Biochemist: The target is the abasic site processing protein from Lactobacillales: MCGRYLYDKNEQILFDYYEEITSRGVDVSDLKDGTIYPSNQVVTLGANPEGKIVPGITRWGFTGFKPSQLMINARVETVREKKTFQGPFEDQRIVFPMSAFFEFSEDKEAYTFSDSGRVIYVGGFYRIYPDKKTGQKQAESIILTTEPDEVVRPIHNRMPLLIPQADIAKWILDDGFAFNYQKPTHQQLEPTKMS

The starting antibody Fv, numbered sequentially along each chain, is: VH: QVQLVQSGAEVRKPGASVTVSCKTSGYTFTSYLDVWVRQAPGQGLEWMGVIIPLNGKTYFAQKFKGRVTLTRDTSTSTVFMELSSLRSDDTAIYYCARKDLYVSSSGQGPYKEFWGQGTLVTVSS VL: DIVMTQSPLSLPVTPGEAASISCRSSQSVYHFWEGNVLDWYLQKPGQSPQLLIYLASNRATGVPHRFSGSGSGTEFTLKISRVEAEDVGVYYCMQSKSGKTFGQGTKVEIK

Folding the sequences together gives this model.
Amino acid sequence: MCGRYLYDKNEQILFDYYEEITSRGVDVSDLKDGTIYPSNQVVTLGANPEGKIVPGITRWGFTGFKPSQLMINARVETVREKKTFQGPFEDQRIVFPMSAFFEFSEDKEAYTFSDSGRVIYVGGFYRIYPDKKTGQKQAESIILTTEPDEVVRPIHNRMPLLIPQADIAKWILDDGFAFNYQKPTHQQLEPTKMS
Amino acid sequence: QVQLVQSGAEVRKPGASVTVSCKTSGYTFTSYLDVWVRQAPGQGLEWMGVIIPLNGKTYFAQKFKGRVTLTRDTSTSTVFMELSSLRSDDTAIYYCARKDLYVSSSGQGPYKEFWGQGTLVTVSS
Amino acid sequence: DIVMTQSPLSLPVTPGEAASISCRSSQSVYHFWEGNVLDWYLQKPGQSPQLLIYLASNRATGVPHRFSGSGSGTEFTLKISRVEAEDVGVYYCMQSKSGKTFGQGTKVEIK
Repeated sequence: MCGRYLYDKNEQILFDYYEEITSRGVDVSDLKDGTIYPSNQVVTLGANPEGKIVPGITRWGFTGFKPSQLMINARVETVREKKTFQGPFEDQRIVFPMSAFFEFSEDKEAYTFSDSGRVIYVGGFYRIYPDKKTGQKQAESIILTTEPDEVVRPIHNRMPLLIPQADIAKWILDDGFAFNYQKPTHQQLEPTKMS
Repeated sequence: QVQLVQSGAEVRKPGASVTVSCKTSGYTFTSYLDVWVRQAPGQGLEWMGVIIPLNGKTYFAQKFKGRVTLTRDTSTSTVFMELSSLRSDDTAIYYCARKDLYVSSSGQGPYKEFWGQGTLVTVSS
Repeated sequence: DIVMTQSPLSLPVTPGEAASISCRSSQSVYHFWEGNVLDWYLQKPGQSPQLLIYLASNRATGVPHRFSGSGSGTEFTLKISRVEAEDVGVYYCMQSKSGKTFGQGTKVEIK
């Protein structure tokens, strides 16, 4: 399952999303870049109330029933069958822009997967939920996973649900597209073994 | 390029309905939002609603909910605004406008709105 | 609904002078996703409205740098550093936080 990714602001597009958020005067004190871990506040693209797709902040992970539980992934094949995920997936889809994602083999060896320096967009969804520490409502997010492609399969049995850049609007706004989209298309990932 | 051309002026009696069309060209119809605003004679602007041509979803100001309908025909790149149960205070110029669906931080899409020329609807007995 | 109150309602100016228009909302227009969702429009005589400023402080494409927006929460200001004859018209603020509401307008004209 995807539990770590890279948001490298040296990439102009990723820098621009980050800076657009900061230019709006929102609180960015906890917004992360570089290596991203569960529970971090992160850049995501989602629809505003008018349907305009804009960068925004979500905290990666749904708060579970127990205070220490954090649900960071959902399987796209069953997401509409899970009570906690169905509503957010159907109504509040987002994408996670990133430079690369990490997966770990059975032998605990780390690999990164990238797209020749192009931004990778991963499907997900969010909900508004009270922060257990402060009681204030915040956006919590989940990364969707799917069956691995031929590049990822030798390393791990799941991969992030990749959304082609041209399909981001359909993913977020078009239920017919999103509810039937279960496998990545048209991307050639490059694996790199970490030392 | 980018054009939003609205249908011509309309006169109606109270209780009738009116439809104003907004034919778009010069851009990919489903890549933007279509917004409706009206202005009564000598008055300020009043936001009415929005349609997302990509999926057909609509959102309306509470004042117009139940009386306004927005639809689109993707084959002709046209949005239709219908206002029903007309009253004399519905006399106004009705505008359609294109708003960006995406906020592009790399300068790839302009942060610019394009407006139709306006359509005068007169409601009188 | 969030009520938007503009001040002044009429603003006669001499070309070359600075102008300032206030907009106050009855509730904060801060949206958790987008920040301060407050836009400024100009409607020149006989024309459709045009967007000047979006999200409180960002100039729309093609808007001259003499226009600037500022503010947060419930109080916002549009400034024109040096008014030109072409700046005549009615200026509106609009909030998009909850519903969509315009202010009543500020008429700027040459005295």

Structural biologist: Every structure and binding effect discussed here is a computed prediction, and none is measured.

Biochemist: What does heavy L101I, in CDR-H3, do?

Structural biologist: It ranks better and becomes the current lead. Isoleucine keeps the backbone-to-backbone hydrogen bond with target I53 but loses contact with target L173. Heavy V50 and Y59 meet target E50 and P49, respectively, while heavy K99 loses its salt bridge to E50 and light H31 leaves P49. These trades don't clearly explain the gain.

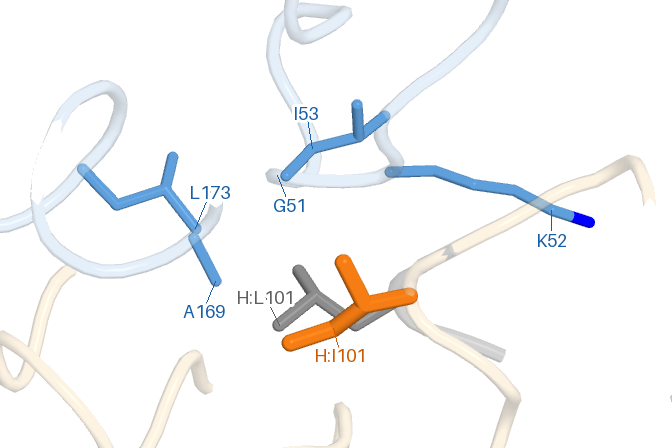
Heavy L101I near target I53 and L173, with the old side chain gray, the new one orange and the target blue. In every panel, a dashed line is a polar contact in that particular model; the text counts only contacts that most of the models share.

Biochemist: And light K100Y, in CDR-L3?

Structural biologist: That mutant is expected to be a far weaker binder, with no reliable pose. The lysine lies against target E50 and forms a salt bridge with it. A bulky, neutral ring may fit poorly beside that carboxylate.

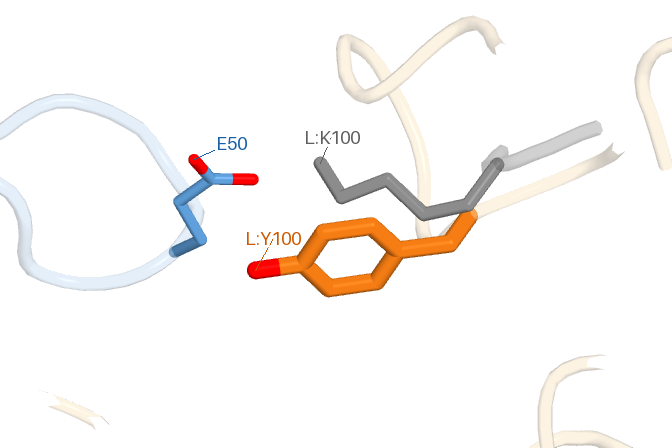
Light K100Y beside target E50.

Biochemist: How about heavy L33H + Y59L?

Structural biologist: The pair ranks far worse, and its placement is uncertain. In the lead, L33 in CDR-H1 rests on target G51 and K52, while Y59 in CDR-H2 covers target P49 and E50 and hydrogen-bonds to the P49 backbone. Leucine cannot supply that bond, and histidine makes a nonpolar contact polar. Either could be responsible.

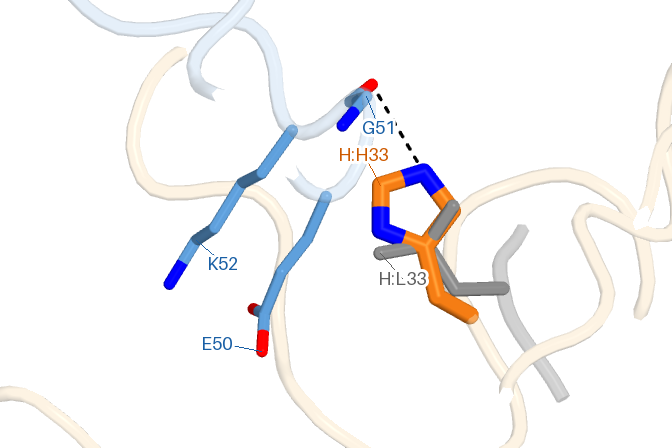
Heavy L33H near target E50, G51 and K52.

Biochemist: What happens with heavy D100S + heavy Y111F + light E34D?

Structural biologist: They are predicted to destabilize the complex, so the lead stands. Heavy position 100 only grazes target K52 either way, and F111 replaces a hydrogen bond to K52 with simple packing. In CDR-L1, aspartate keeps the hydrogen bond to target N48 but loses target V54 and a backbone hydrogen bond to target R24. Shorter reach is a plausible cost, although contacts shift elsewhere too.

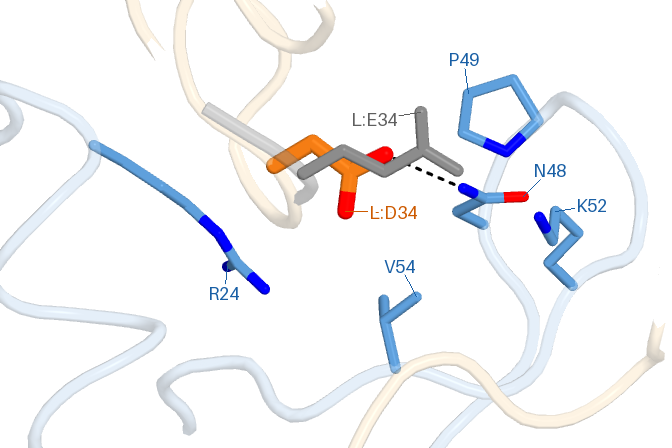
Light E34D among target R24, N48, K52 and V54.

Biochemist: What about heavy G107L, in CDR-H3?

Structural biologist: This mutant is predicted to bind more tightly and takes over as the current lead. Glycine offers a backbone hydrogen bond to target Q165, whereas leucine nestles against target Y17, Y121 and Q165. Covering that partly aromatic surface apparently outweighs losing both the bond and heavy V103's contact with target E20.

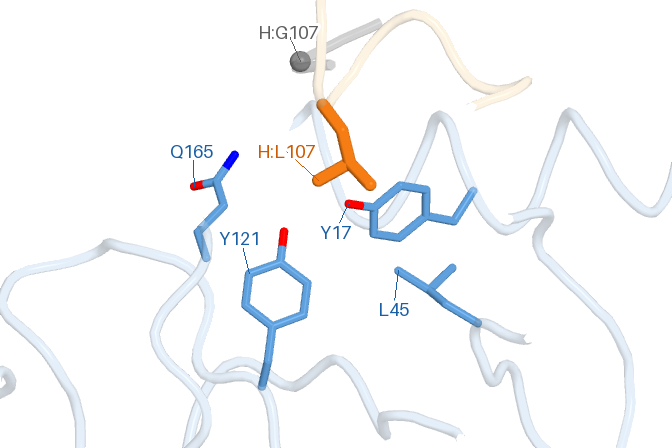
Heavy G107L near target Y17, Y121 and Q165, with the old binder laid onto the new pose.

Biochemist: How does heavy S106G + light W33L fare?

Structural biologist: It ranks far worse, without a dependable pose. The tryptophan in CDR-L1 spreads over target G46, V54, G56, T58 and Y126 and hydrogen-bonds to the V54 backbone. Leucine has neither its broad ring nor its side-chain donor. But glycine also removes a serine that touches target I13 and Y17 and hydrogen-bonds to target D16, so the blame cannot be assigned.

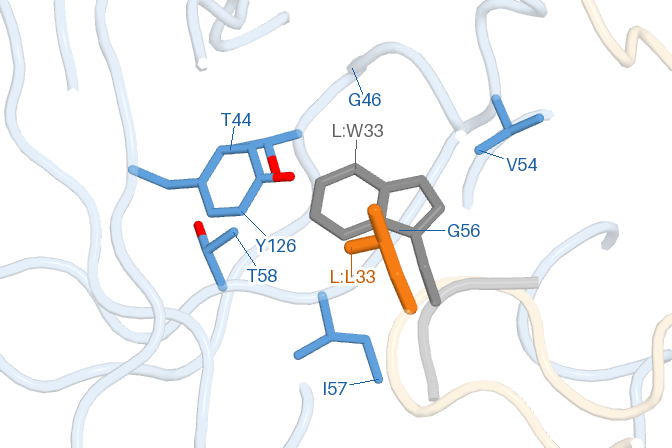
Light W33L against target G46, V54, G56, T58 and Y126.

Biochemist: And heavy L33Y + light Y30H + light N58L?

Structural biologist: A much weaker binder is expected, and no clear pose emerges. Tyrosine may crowd the spot where heavy L33 meets target E50, G51 and K52. Histidine offers target V26 a smaller, more polar ring than light Y30 does. Light N58, in CDR-L2, only brushes target S23, making it a less obvious suspect.

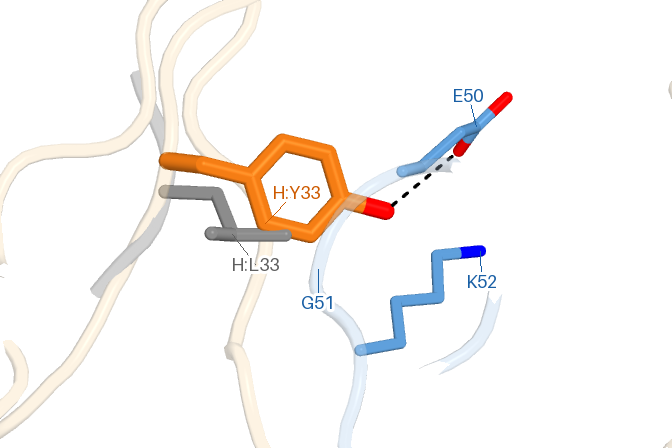
Heavy L33Y beside target E50, G51 and K52.

Biochemist: What comes of heavy I52T + heavy K57E + light F32Y?

Structural biologist: The combination is predicted to destabilize the complex severely, leaving its geometry unresolved. Light F32 sits on target I128 and A139, a nonpolar patch that may not welcome a hydroxyl. In CDR-H2, I52 skims target E50, G51 and L173, and K57 has no lasting contact. Reversing its charge might repel target E50, but the contacts don't establish that.

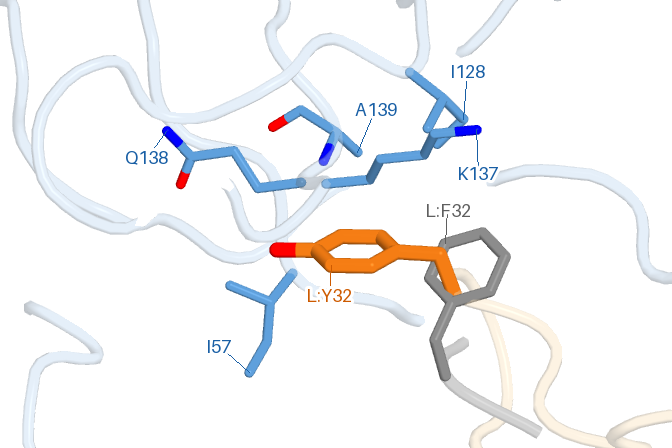
Light F32Y near target I128 and A139.

Biochemist: What about heavy I101L + heavy V103T + light N36V?

Structural biologist: This ranks far better, and all three carry forward in the current lead. Threonine is shaped much like valine but adds a hydroxyl, which hydrogen-bonds to target E20. It gives up target V54 while keeping contact with target K52 and the backbone pairing with target I53. The restored leucine also pairs with I53 and lies against both it and target L173. Light V36 has no stable contact, where asparagine grazed target R24.

Elsewhere, heavy I52 settles onto target E50 and G51, while heavy S106 and Y111 lose hydrogen bonds. The bond to E20 is an attractive explanation, especially as leucine alone ranks below isoleucine in the starting background, but its effect isn't isolated.

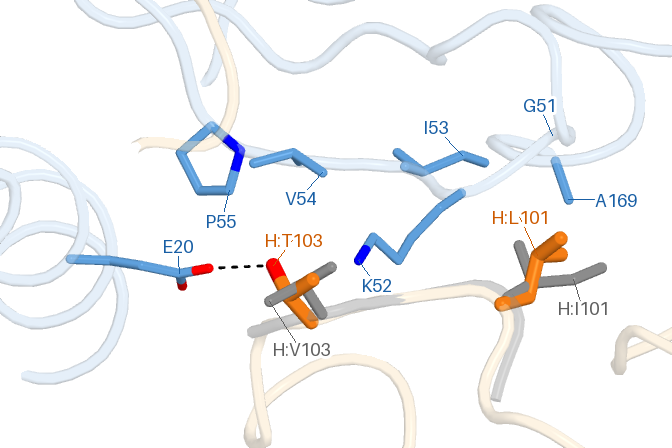
Heavy I101L + V103T near target E20, K52, I53 and V54.

Biochemist: How about heavy Q108G + light N58K?

Structural biologist: The mutant is predicted to bind more weakly, and the lead is unchanged. Neither original residue holds a steady contact, and the new lysine only just reaches target E20 and S23. Heavy Y102 loses contact with target I168. Glycine may loosen CDR-H3, though the contacts explain little here.

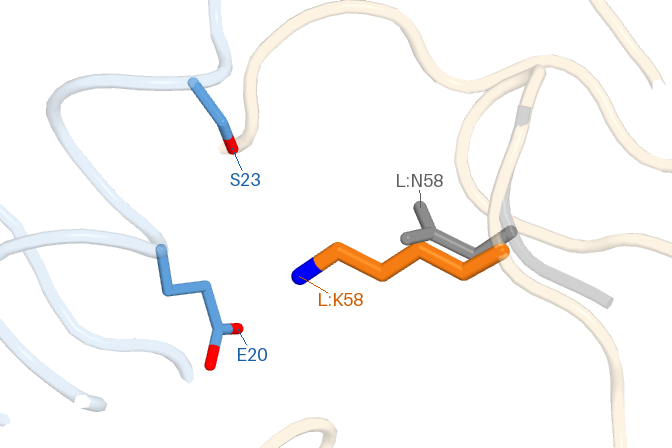
Light N58K near target E20 and S23.

Biochemist: And heavy L101M + light K100N?

Structural biologist: Together they are predicted to stabilize the complex, giving a new current lead. Methionine reproduces leucine's contacts with target I53 and L173. Asparagine exchanges the salt bridge to target E50 for a hydrogen bond, and heavy W47, in the framework, now touches E50 too. A compact amide may let the antibody close more snugly around that glutamate.

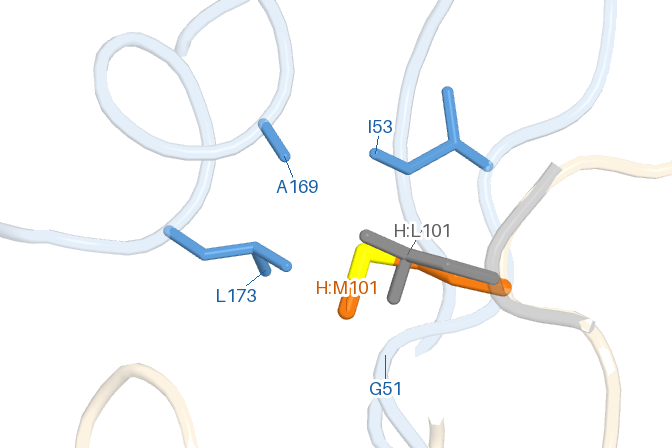
Heavy L101M beside target I53 and L173.

Biochemist: What does heavy N55K + Y102F + S104P do?

Structural biologist: It ranks much worse, with no trustworthy pose. Each original side chain can donate a hydrogen bond, and in the lead N55 bonds to the backbone of target L173, Y102 to that of target A169, and S104 to target E20. Phenylalanine and proline lack the hydroxyls, and lysine has a different reach. Proline may also distort CDR-H3.

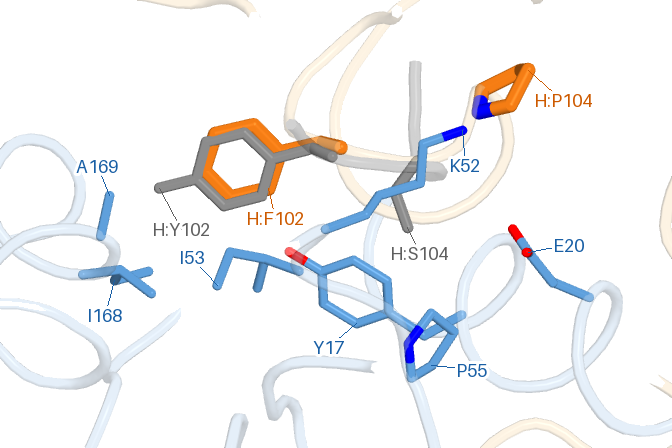
Heavy Y102F + S104P near target Y17, E20, I53, I168 and A169.

Biochemist: What about heavy V50F + light G35A + light N100K?

Structural biologist: This is expected to be a far weaker binder, despite some added contacts. Phenylalanine reaches target P49 as well as E50, and alanine presses on target R24, which glycine hardly touches. Lysine meets E50 without asparagine's hydrogen bond. Meanwhile heavy W47 and I52 lose their hold on E50, suggesting that extra bulk disturbs the fit around it.

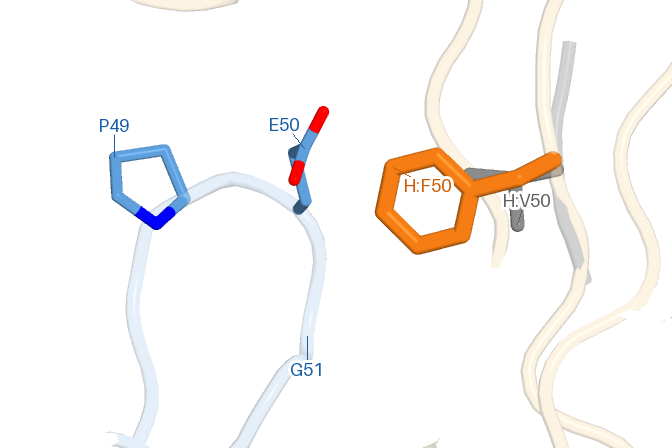
Heavy V50F near target P49, E50 and G51.

Biochemist: And heavy M101L alone?

Structural biologist: It ranks about the same, so the lead keeps methionine. Both residues pair with the backbone of target I53 and contact I53 and L173. Since they appear interchangeable, light K100N probably accounts for the earlier gain from that pair of mutations.

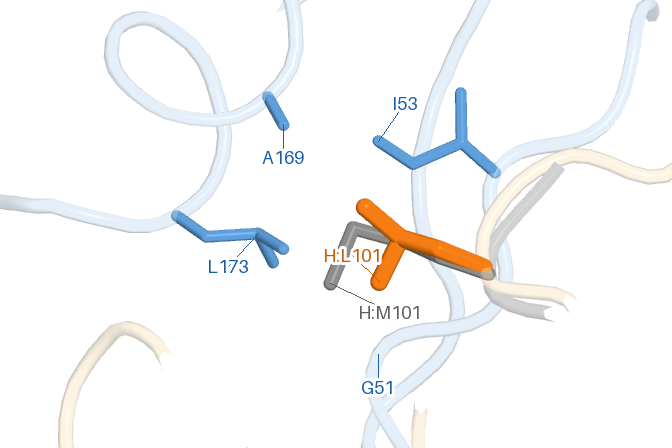
Heavy M101L beside target I53 and L173.

Biochemist: How does heavy V50L + heavy L54P + light G35D do?

Structural biologist: It is predicted to bind far more weakly, and its pose is uncertain. Heavy L54 lies on target A169, K170 and L173 along a helix, and proline would shorten that contact and constrain CDR-H2. The other mutations add bulk beside target E50 and charge beside target R24. Any of them could contribute.

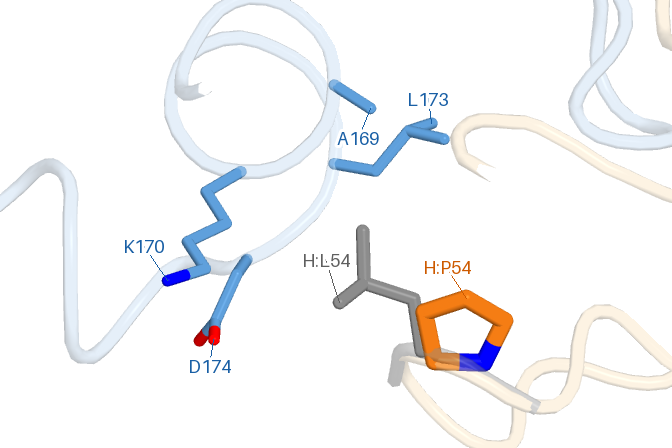
Heavy L54P near target A169, K170 and L173, with the mutant laid onto the earlier design's pose.

Biochemist: What about heavy L54G + light F32H + light E34H?

Structural biologist: That ranks far below the lead and cannot be placed reliably. Glycine removes the side chain covering the same helix, and histidine at light 32 brings polarity to target I128. Light E34 hydrogen-bonds to target N48, touches V54 and forms a salt bridge with K52, which histidine cannot reproduce.

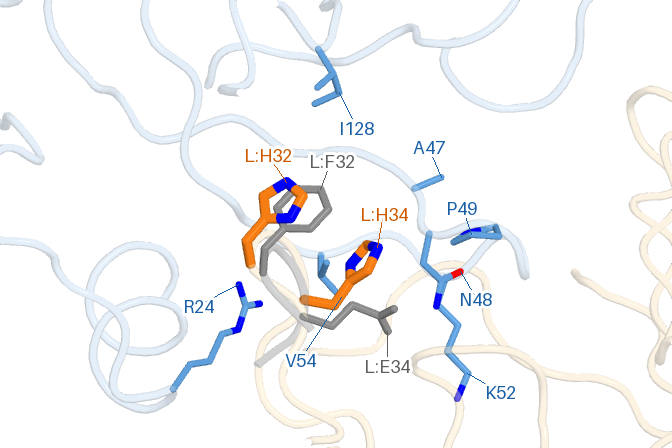
Light F32H + E34H near target N48, K52, V54 and I128.

Biochemist: And heavy T103R + light E34A?

Structural biologist: They are predicted to destabilize the complex greatly, again without a credible pose. Alanine removes the carboxylate serving target N48 and K52. Arginine could in principle pair with target E20, but it is much longer than threonine and brings positive charge close to K52. The two effects cannot be separated.

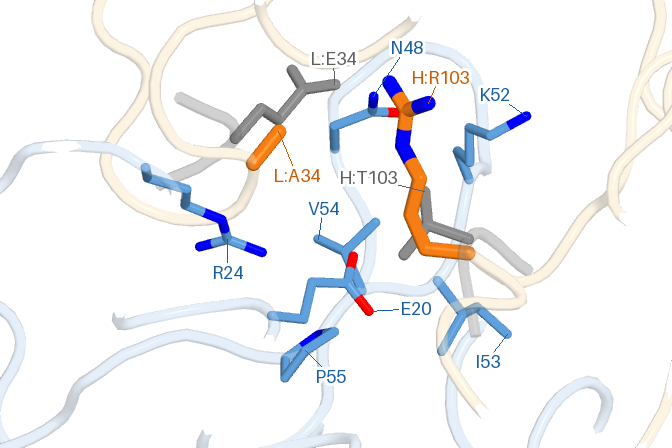
Heavy T103R + light E34A near target E20, N48, K52 and I53.

Biochemist: Which design comes out best overall?

Structural biologist: The one carrying heavy L101M + V103T + G107L and light N36V + K100N. It ranks far better than the start and has a confidently predicted interface: VH: QVQLVQSGAEVRKPGASVTVSCKTSGYTFTSYLDVWVRQAPGQGLEWMGVIIPLNGKTYFAQKFKGRVTLTRDTSTSTVFMELSSLRSDDTAIYYCARKDMYTSSSLQGPYKEFWGQGTLVTVSS VL: DIVMTQSPLSLPVTPGEAASISCRSSQSVYHFWEGVVLDWYLQKPGQSPQLLIYLASNRATGVPHRFSGSGSGTEFTLKISRVEAEDVGVYYCMQSKSGNTFGQGTKVEIK

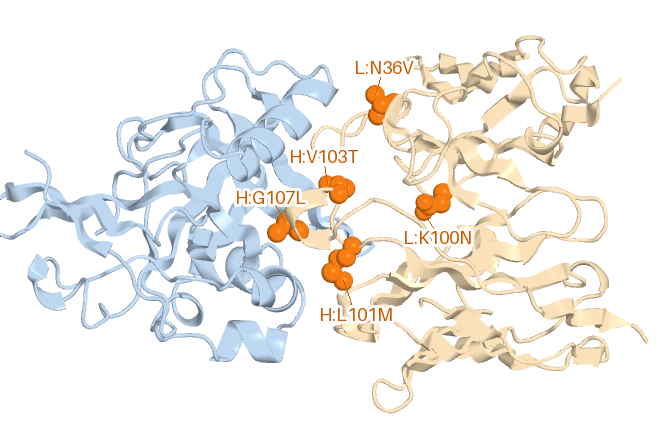
The final complex, with the target pale blue, the antibody pale orange and side chains that differ from the start as orange spheres.

Biochemist: So what does this target want from a binder?

Structural biologist: The predictions favor a CDR-H3 that pairs its backbone with target I53 through heavy 101 and 103. Leucine or methionine suits heavy 101, small hydroxyl residues at heavy 103 and 104 serve target E20, and leucine at heavy 107 covers target Y17 and Q165. Heavy Y102, L54 and N55 hold the helix around target A169 and L173.

On the light chain, they favor a broad tryptophan at 33, a nonpolar ring at 32 against target I128, glutamate at 34 reaching target N48 and K52, and a compact amide at 100 for target E50.

They disfavor extra bulk around target E50 and G51, proline or glycine at contacting loop positions, and loss of hydrogen-bonding side chains. Most of those warnings come from combined mutations, so they are less certain for any single position.